Binder design against a mobilization protein

The target was the mobilization protein from Caballeronia mineralivorans.

Target sequence: MSSDSEMRQRSESVRLRLTPEEYAMIGKRAEECGMTVSAFLRATALGRRTRHITTSRIIDTLVRLGNEQRRIVGLIKHLRGEDLLTASERGVLLHQIEVAQQAVIGAIGRIDHAGEGN

Starting minibinder: SITEEDVDRIFDSADKVFDELFNLLLSALEEESEDEEDRPMSEERRKRLEEYKEAYKQILSNLRSKLKAALA

The predicted pose of the binder on its target:
């Protein structure tokens, strides 16, 4: 006798209360994956890092990085105000911050691109 | 007012935040690779992510050096 025929694949259930916005968002993500909401939630909970938590941490860290870059910009402007940098040097250094920001945007685009690859 | 030590403190803080961001992006990329069967491309994507990291680090290193030289 095969044990597969006696076992119930899924005999347990869980009830989850959601705000209307949460329900709509979860439903949309499940649909994009071609899954029922139940299957989507189960897959996410059992074996994958939650994308929502990871995305939230990425956004929070981007905000913090922006704050750090503003401090560097403030340094550049302060040294210019003290005549420790020329106007040309300030311009070059501010442009370098912009290039660094583009590198961060490029790195983030890889995550968005990978999501599209589904 | 502003010293070379202050500049190093600010840039060290920025480096820490960027390293955290990079590790989160790398973890997200690796998680997606585990979810998809056709991840022979994941090493190339990781390599390009490392290239963005190196570009950022080089720019910040140059900025730190120039600002410290201006204070010297």
């Amino acid at each position: 006798m095969s044990s597969d025929s006696e076992m119930r694949q899924r005999s347990e259930s869980v009830r989850l209360r959601l705000t209307p916005e949460e329900y709509a968002m979860i439903g949309k993500r499940a649909e994009e994956c071609g899954m029922t909401v139940s299957a989507f939630l189960r897959a996410t909970a059992l074996g994958r890092r939650t994308r929502h938590i990871t995305t939230s941490r990425i956004i929070d860290t981007l905000v913090r990085l922006g704050n750090e870059q503003r401090r560097i910009v403030g340094l550049i402007k302060h040294l210019r105000g003290e005549d420790l940098l020329t106007a040309s040097e300030r311009g070059v250094l501010l442009h370098q911050i912009e290039v660094a920001q583009q590198a961060v945007i490029g790195a983030i685009g890889r995550i968005d691109h990978a999501g599209e690859g589904n | 007012s502003i010293t070379e030590e202050d500049v190093d403190r600010i840039f060290d803080s920025a480096d820490k935040v960027f390293d955290e961001l990079f590790n989160l992006l790398l973890s997200a990329l690796e998680e997606e690779s585990e979810d998809e069967e056709d991840r022979p491309m994941s090493e190339e994507r990781r390599k390009r992510l490392e290239e963005y990291k190196e570009a950022y680090k080089q720019i910040l290193s140059n900025l730190r050096s120039k600002l410290k030289a201006a204070l010297a």

All structures and outcomes here were computed, and none was checked by experiment.

The first mutant, Phe18Gly + Tyr52Phe + Tyr56Lys, had a much looser predicted hold on the target. Gly18 gave up most of the packing on target Leu65, Phe52 no longer reached target Gly106 or Arg110, and Lys56 put a charge against target Leu65 and Val104. Losing hydrophobic cover probably hurt, though no single edit could be blamed.

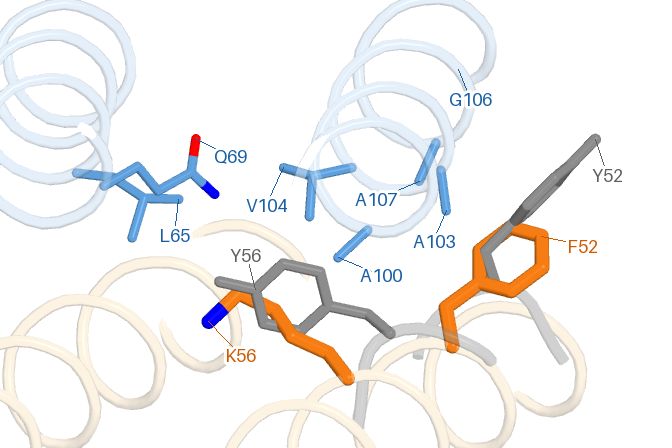
Tyr52Phe + Tyr56Lys near target Leu65, Ala103, Val104 and Ala107, with old side chains gray, new ones orange and target residues blue. Throughout, dashed lines are the polar contacts of just the one model drawn; the description keeps to bonds found in a majority of the models.

On the next prediction, Ala14Gln + Leu21Thr + Glu31Thr would make binding far weaker. Gln14 added contact with target Ile72, and Glu31 had only grazed the target. Leu21, in the binder's first helix, had lain across target Thr61 and Leu62, and the smaller, polar threonine kept only Leu62, making it my main suspect.

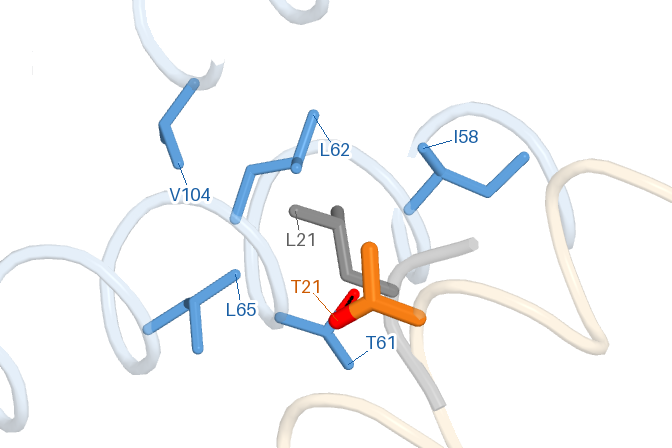
Leu21Thr with target Ile58, Thr61 and Leu62.

In the Tyr52Ala variant, predicted recognition of the target was better, and it became the running best. The tyrosine, in the binder's second helix, had covered target Ala103, Gly106, Ala107 and Arg110, whereas alanine touched only Ala103. An unfavorable approach of binder Arg48 to target Arg110 also disappeared. Relief of that repulsion, or of crowding by the ring, may have outweighed the lost packing.

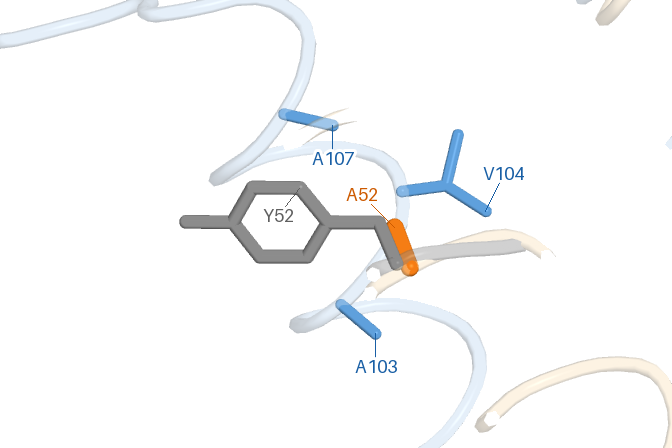
Tyr52Ala near target Ala103 and Ala107, with the old binder laid onto the new pose.

Glu34Asp + Asp38Gln + Ile59Lys looked like a long step backward in the prediction. The shorter Asp34 lost the salt bridge to target Arg10, and Gln38 lost the hydrogen bonds to target Ser38. Lys59 let go of target Gln96 and brought a charge to target Val99 and Ala100, a surface better suited to isoleucine. Any of these could have contributed.

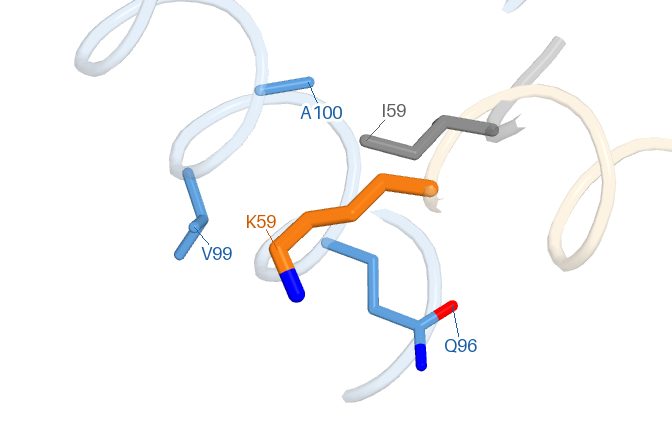
Ile59Lys with target Gln96, Val99 and Ala100.

With Ile10Thr + Phe11Ser + Glu32Leu, predicted binding weakened sharply. Ser11 could not replace the ring on target Ile72, and Leu32 lost the glutamate's contacts with target Thr36 and Ala39, including a backbone hydrogen bond. The binder shifted, and although Thr10 now reached target Ile72 and Leu75, binder Val7 came off Leu75.

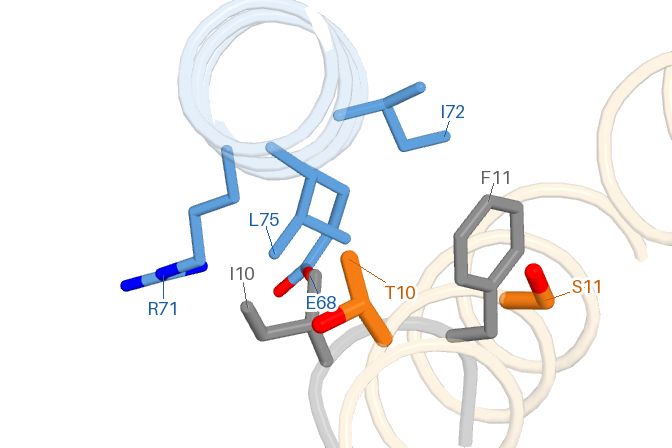
Ile10Thr + Phe11Ser with target Arg71, Ile72 and Leu75.

Tyr56Lys on its own left the modelled hold far looser. Like the tyrosine, the lysine packed on target Ala100 and Val104, and it even gained a hydrogen bond to target Gln69, while binder Ile59 slipped off target Val99. The likely lesson was that a hydrogen bond did not repay replacing a ring with a flexible, charged chain on this nonpolar patch.

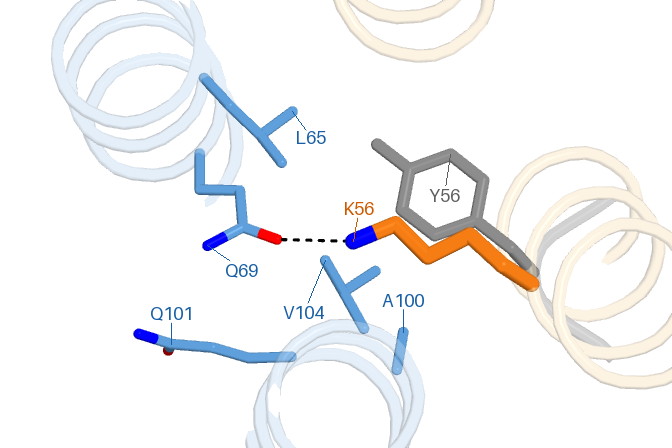
Tyr56Lys with target Gln69, Ala100 and Val104.

Ala14Arg + Leu67Phe was predicted to make binding far weaker. Ala14 had sat against target Glu68, and Leu67 among target Leu75, Ile76 and Leu79. Either larger side chain might have been too much for its space, but the mutant could not be placed reliably, so its contacts offered no explanation.

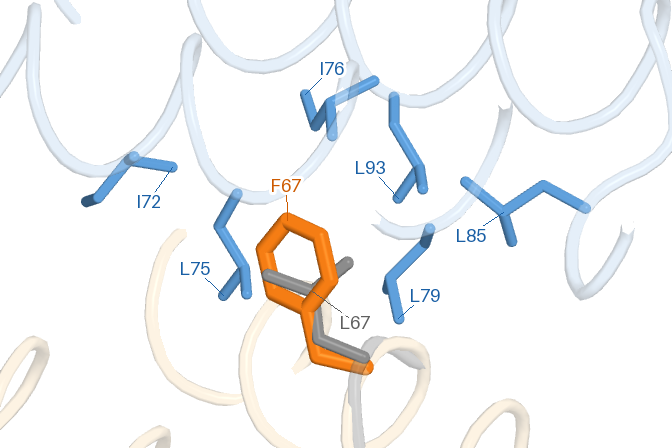
Leu67Phe with target Leu75, Ile76 and Leu79.

In the Ser42Ala + Arg45Gln variant, predicted recognition was intact, and the running best stayed as it was. Ser42 had only brushed target Thr36. Position 45 exchanged a hydrogen bond to the backbone of target Ile108 for one to that of Arg110, and added packing on Ile111, apparently an even trade.

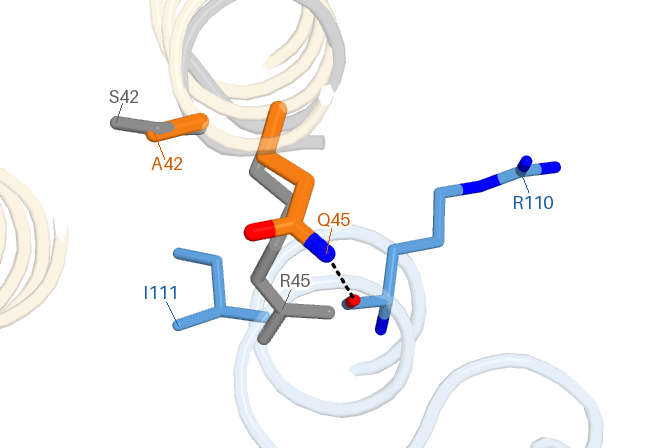
Ser42Ala + Arg45Gln near target Arg110 and Ile111, with the old binder laid onto the new pose.

The Leu24Lys + Leu49Ala + Leu60Gln mutant came out of the prediction as a step backward. Leu24 had packed on target Arg57 and Ile58, and lysine gave that up for a hydrogen bond to target Thr61. Positions 49 and 60 made only glancing contact before and after, though removing their leucines could have loosened the binder's own core.

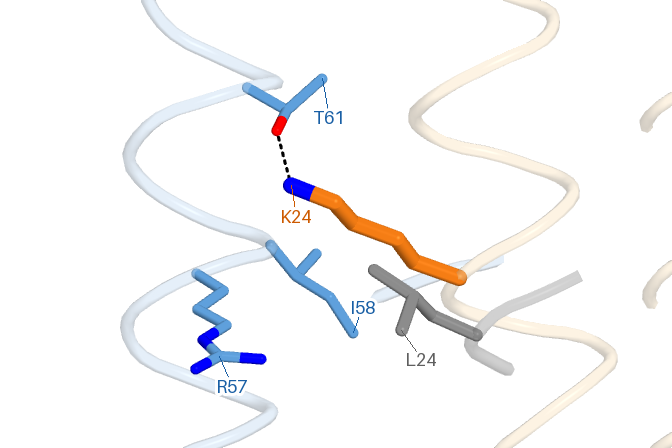
Leu24Lys with target Arg57, Ile58 and Thr61.

With Phe11Trp + Glu30Gln, predicted binding fell steeply. Glu30 had no lasting target contact, whereas Phe11 had rested on target Ile72, so I suspected the bulkier ring. With no trustworthy placement of the mutant, that remained a guess.

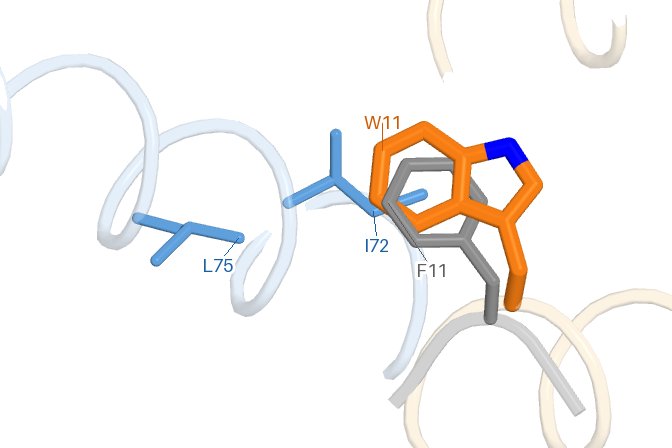
Phe11Trp with target Ile72 and Leu75.

Leu25Lys + Ala28Gln tightened the predicted hold, and both edits were carried forward. Leu25 had packed on target Ile58 and Ile108. Lysine kept the Ile108 packing and added a hydrogen bond to its backbone, while Gln28 reached Ile58, which Ala28 had not. Binder Leu21 also gained Ile108. The pair seemed to add a polar anchor while keeping the hydrophobic surface covered.

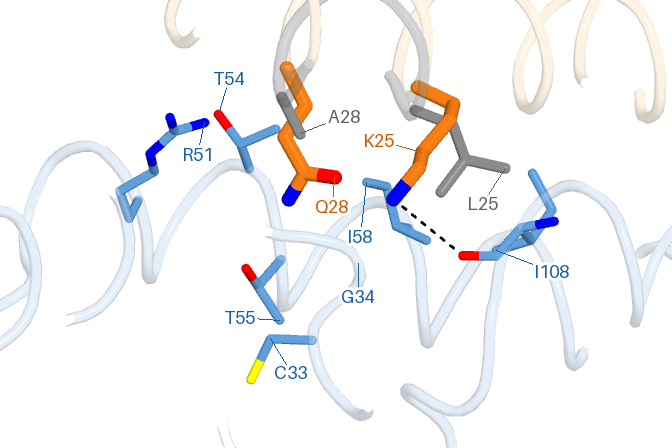
Leu25Lys + Ala28Gln with target Ile58 and Ile108.

By prediction, Ala55Leu + Tyr56His + Leu63Ile would make binding stronger, so this became the running best. His56 kept a ring on target Ala100 and Val104, Ile63 kept the leucine's contacts with target Leu93, Gln96 and Ile97, and Leu55 now brushed target Val99 and Ala103. Binder Leu60 also settled onto target Ile72. A snugger second helix was plausible, but the credit could not be divided.

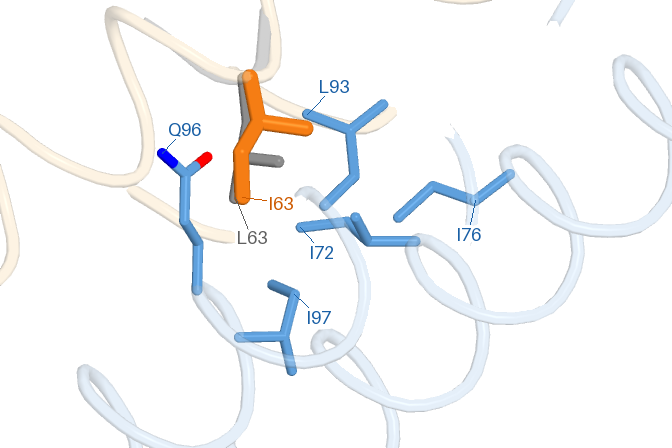
Leu63Ile with target Leu93, Gln96 and Ile97.

In the Phe18Glu + Asp38Asn variant, computed recognition was essentially unchanged, and neither edit was kept. Phe18 had packed on target Leu65 and Val104, but glutamate only skimmed Leu65, and Asn38 left target Thr36. Neighbors may have compensated, since binder Phe22 picked up Val104 and binder His56 gained Leu65 and a hydrogen bond to target Gln69.

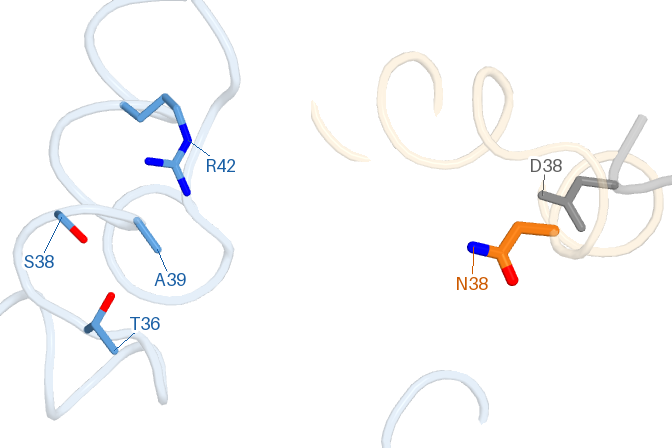
Asp38Asn near target Thr36 and Ser38.

Honestly, Ser13Lys + His56Phe + Leu60Met looked like a wash in the prediction, and the running best stood. Lys13 replaced a hydrogen bond to target Glu68 with a salt bridge, but came near the like charge of target Arg71, and binder Ala14 and Val17 lost Glu68. Phe56 added target Leu65 to the histidine's contacts, while Met60 traded packing on target Ile72 for scattered light touches. Gains and losses apparently cancelled.

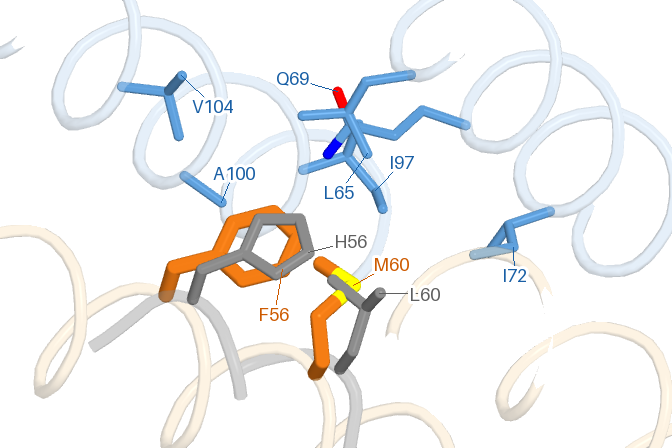
His56Phe + Leu60Met with target Leu65, Ile72, Ala100 and Val104.

With Glu20Leu + Glu31Val + Leu55Val, binding was predicted to weaken greatly. Leu20 still packed on target Thr61 but could not form the glutamate's salt bridge to target Arg64, a likely cost. Position 31 lost only a marginal contact, and Val55 took over target Ala103 from binder Ala52. Binder Lys25 also swapped its backbone hydrogen bond for a salt bridge to target Asp112.

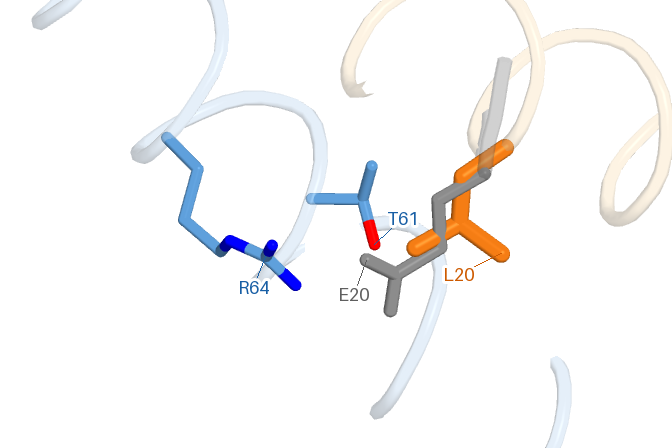
Glu20Leu with target Thr61 and Arg64.

Val7Phe + Lys25Ala loosened the modelled hold. Phe7 packed on target Leu75 as valine had, but binder Leu67 lost that residue and binder Leu60 lost target Ile72, perhaps through crowding. Ala25 still touched target Ile108 but had no way to make the lysine's hydrogen bond.

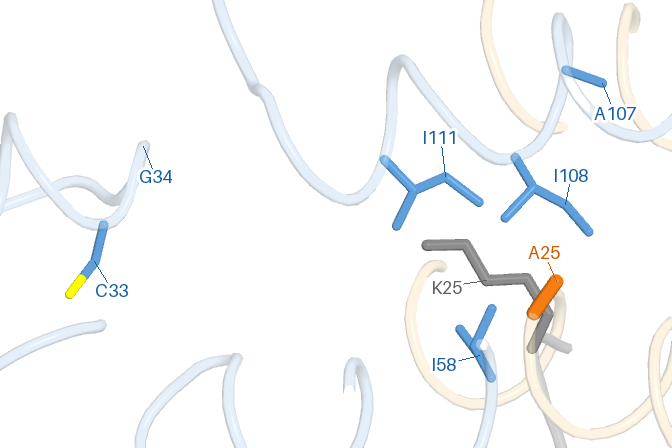
Lys25Ala with target Ile58 and Ile108.

Arg39Met was predicted to make binding no different and was not kept. Neither side chain held a steady contact with the target, and a new hydrogen bond from binder Asp38 to the backbone of target Ser38 brought no evident benefit.

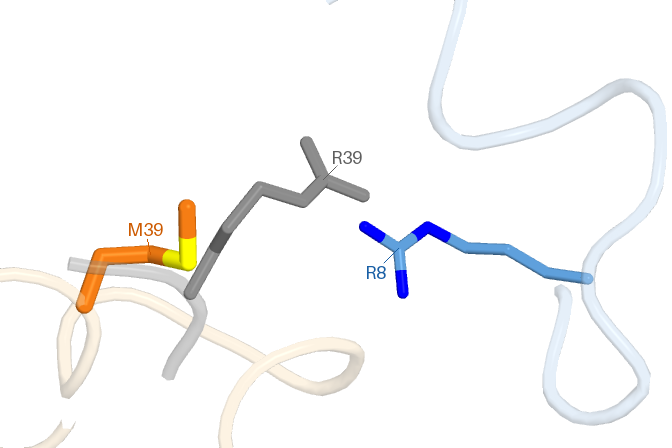
Arg39Met with target Arg8.

The best design overall was therefore Leu25Lys + Ala28Gln + Tyr52Ala + Ala55Leu + Tyr56His + Leu63Ile, with a confidently modelled interface and far better predicted binding than the start.

Final minibinder: SITEEDVDRIFDSADKVFDELFNLKLSQLEEESEDEEDRPMSEERRKRLEEAKELHKQILSNIRSKLKAALA

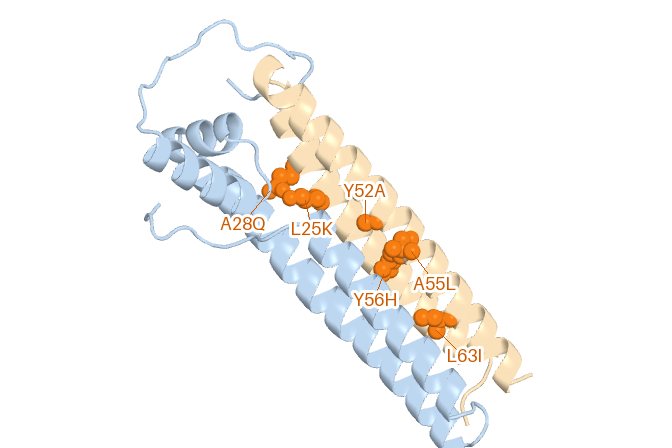
The final complex, with the target pale blue, the binder pale orange and side chains that differ from the start as orange spheres.

The predictions favored two binder helices laying well-fitted hydrophobic side chains along the target's helices. On the first, Val7, Ile10, Phe11, Val17, Leu21 and Leu24 covered the target from Leu75 back to Arg57. On the second, Ile59, Ile63 and Leu67 met target Ala100, Ile97, Leu93, Ile76 and Leu79. Binder position 52 did best with a small alanine against target Ala103, and position 56 with a ring, whether tyrosine, histidine or phenylalanine, over target Ala100 and Val104. The favored polar contacts were binder Glu20 with target Arg64, binder Glu34 with target Arg10, and binder Lys25 with the backbone of target Ile108. Binder positions 39, 42 and 45 tolerated change, as did 18 when neighbors filled in.

The clearest thing to avoid was lysine at binder position 56. On the weaker evidence of combined edits, the predictions also disfavored lysine at 24 or 59, small polar residues at 11 or 21, extra bulk at 7, 11, 14 or 67, and loss of the salt bridges at 20 and 34.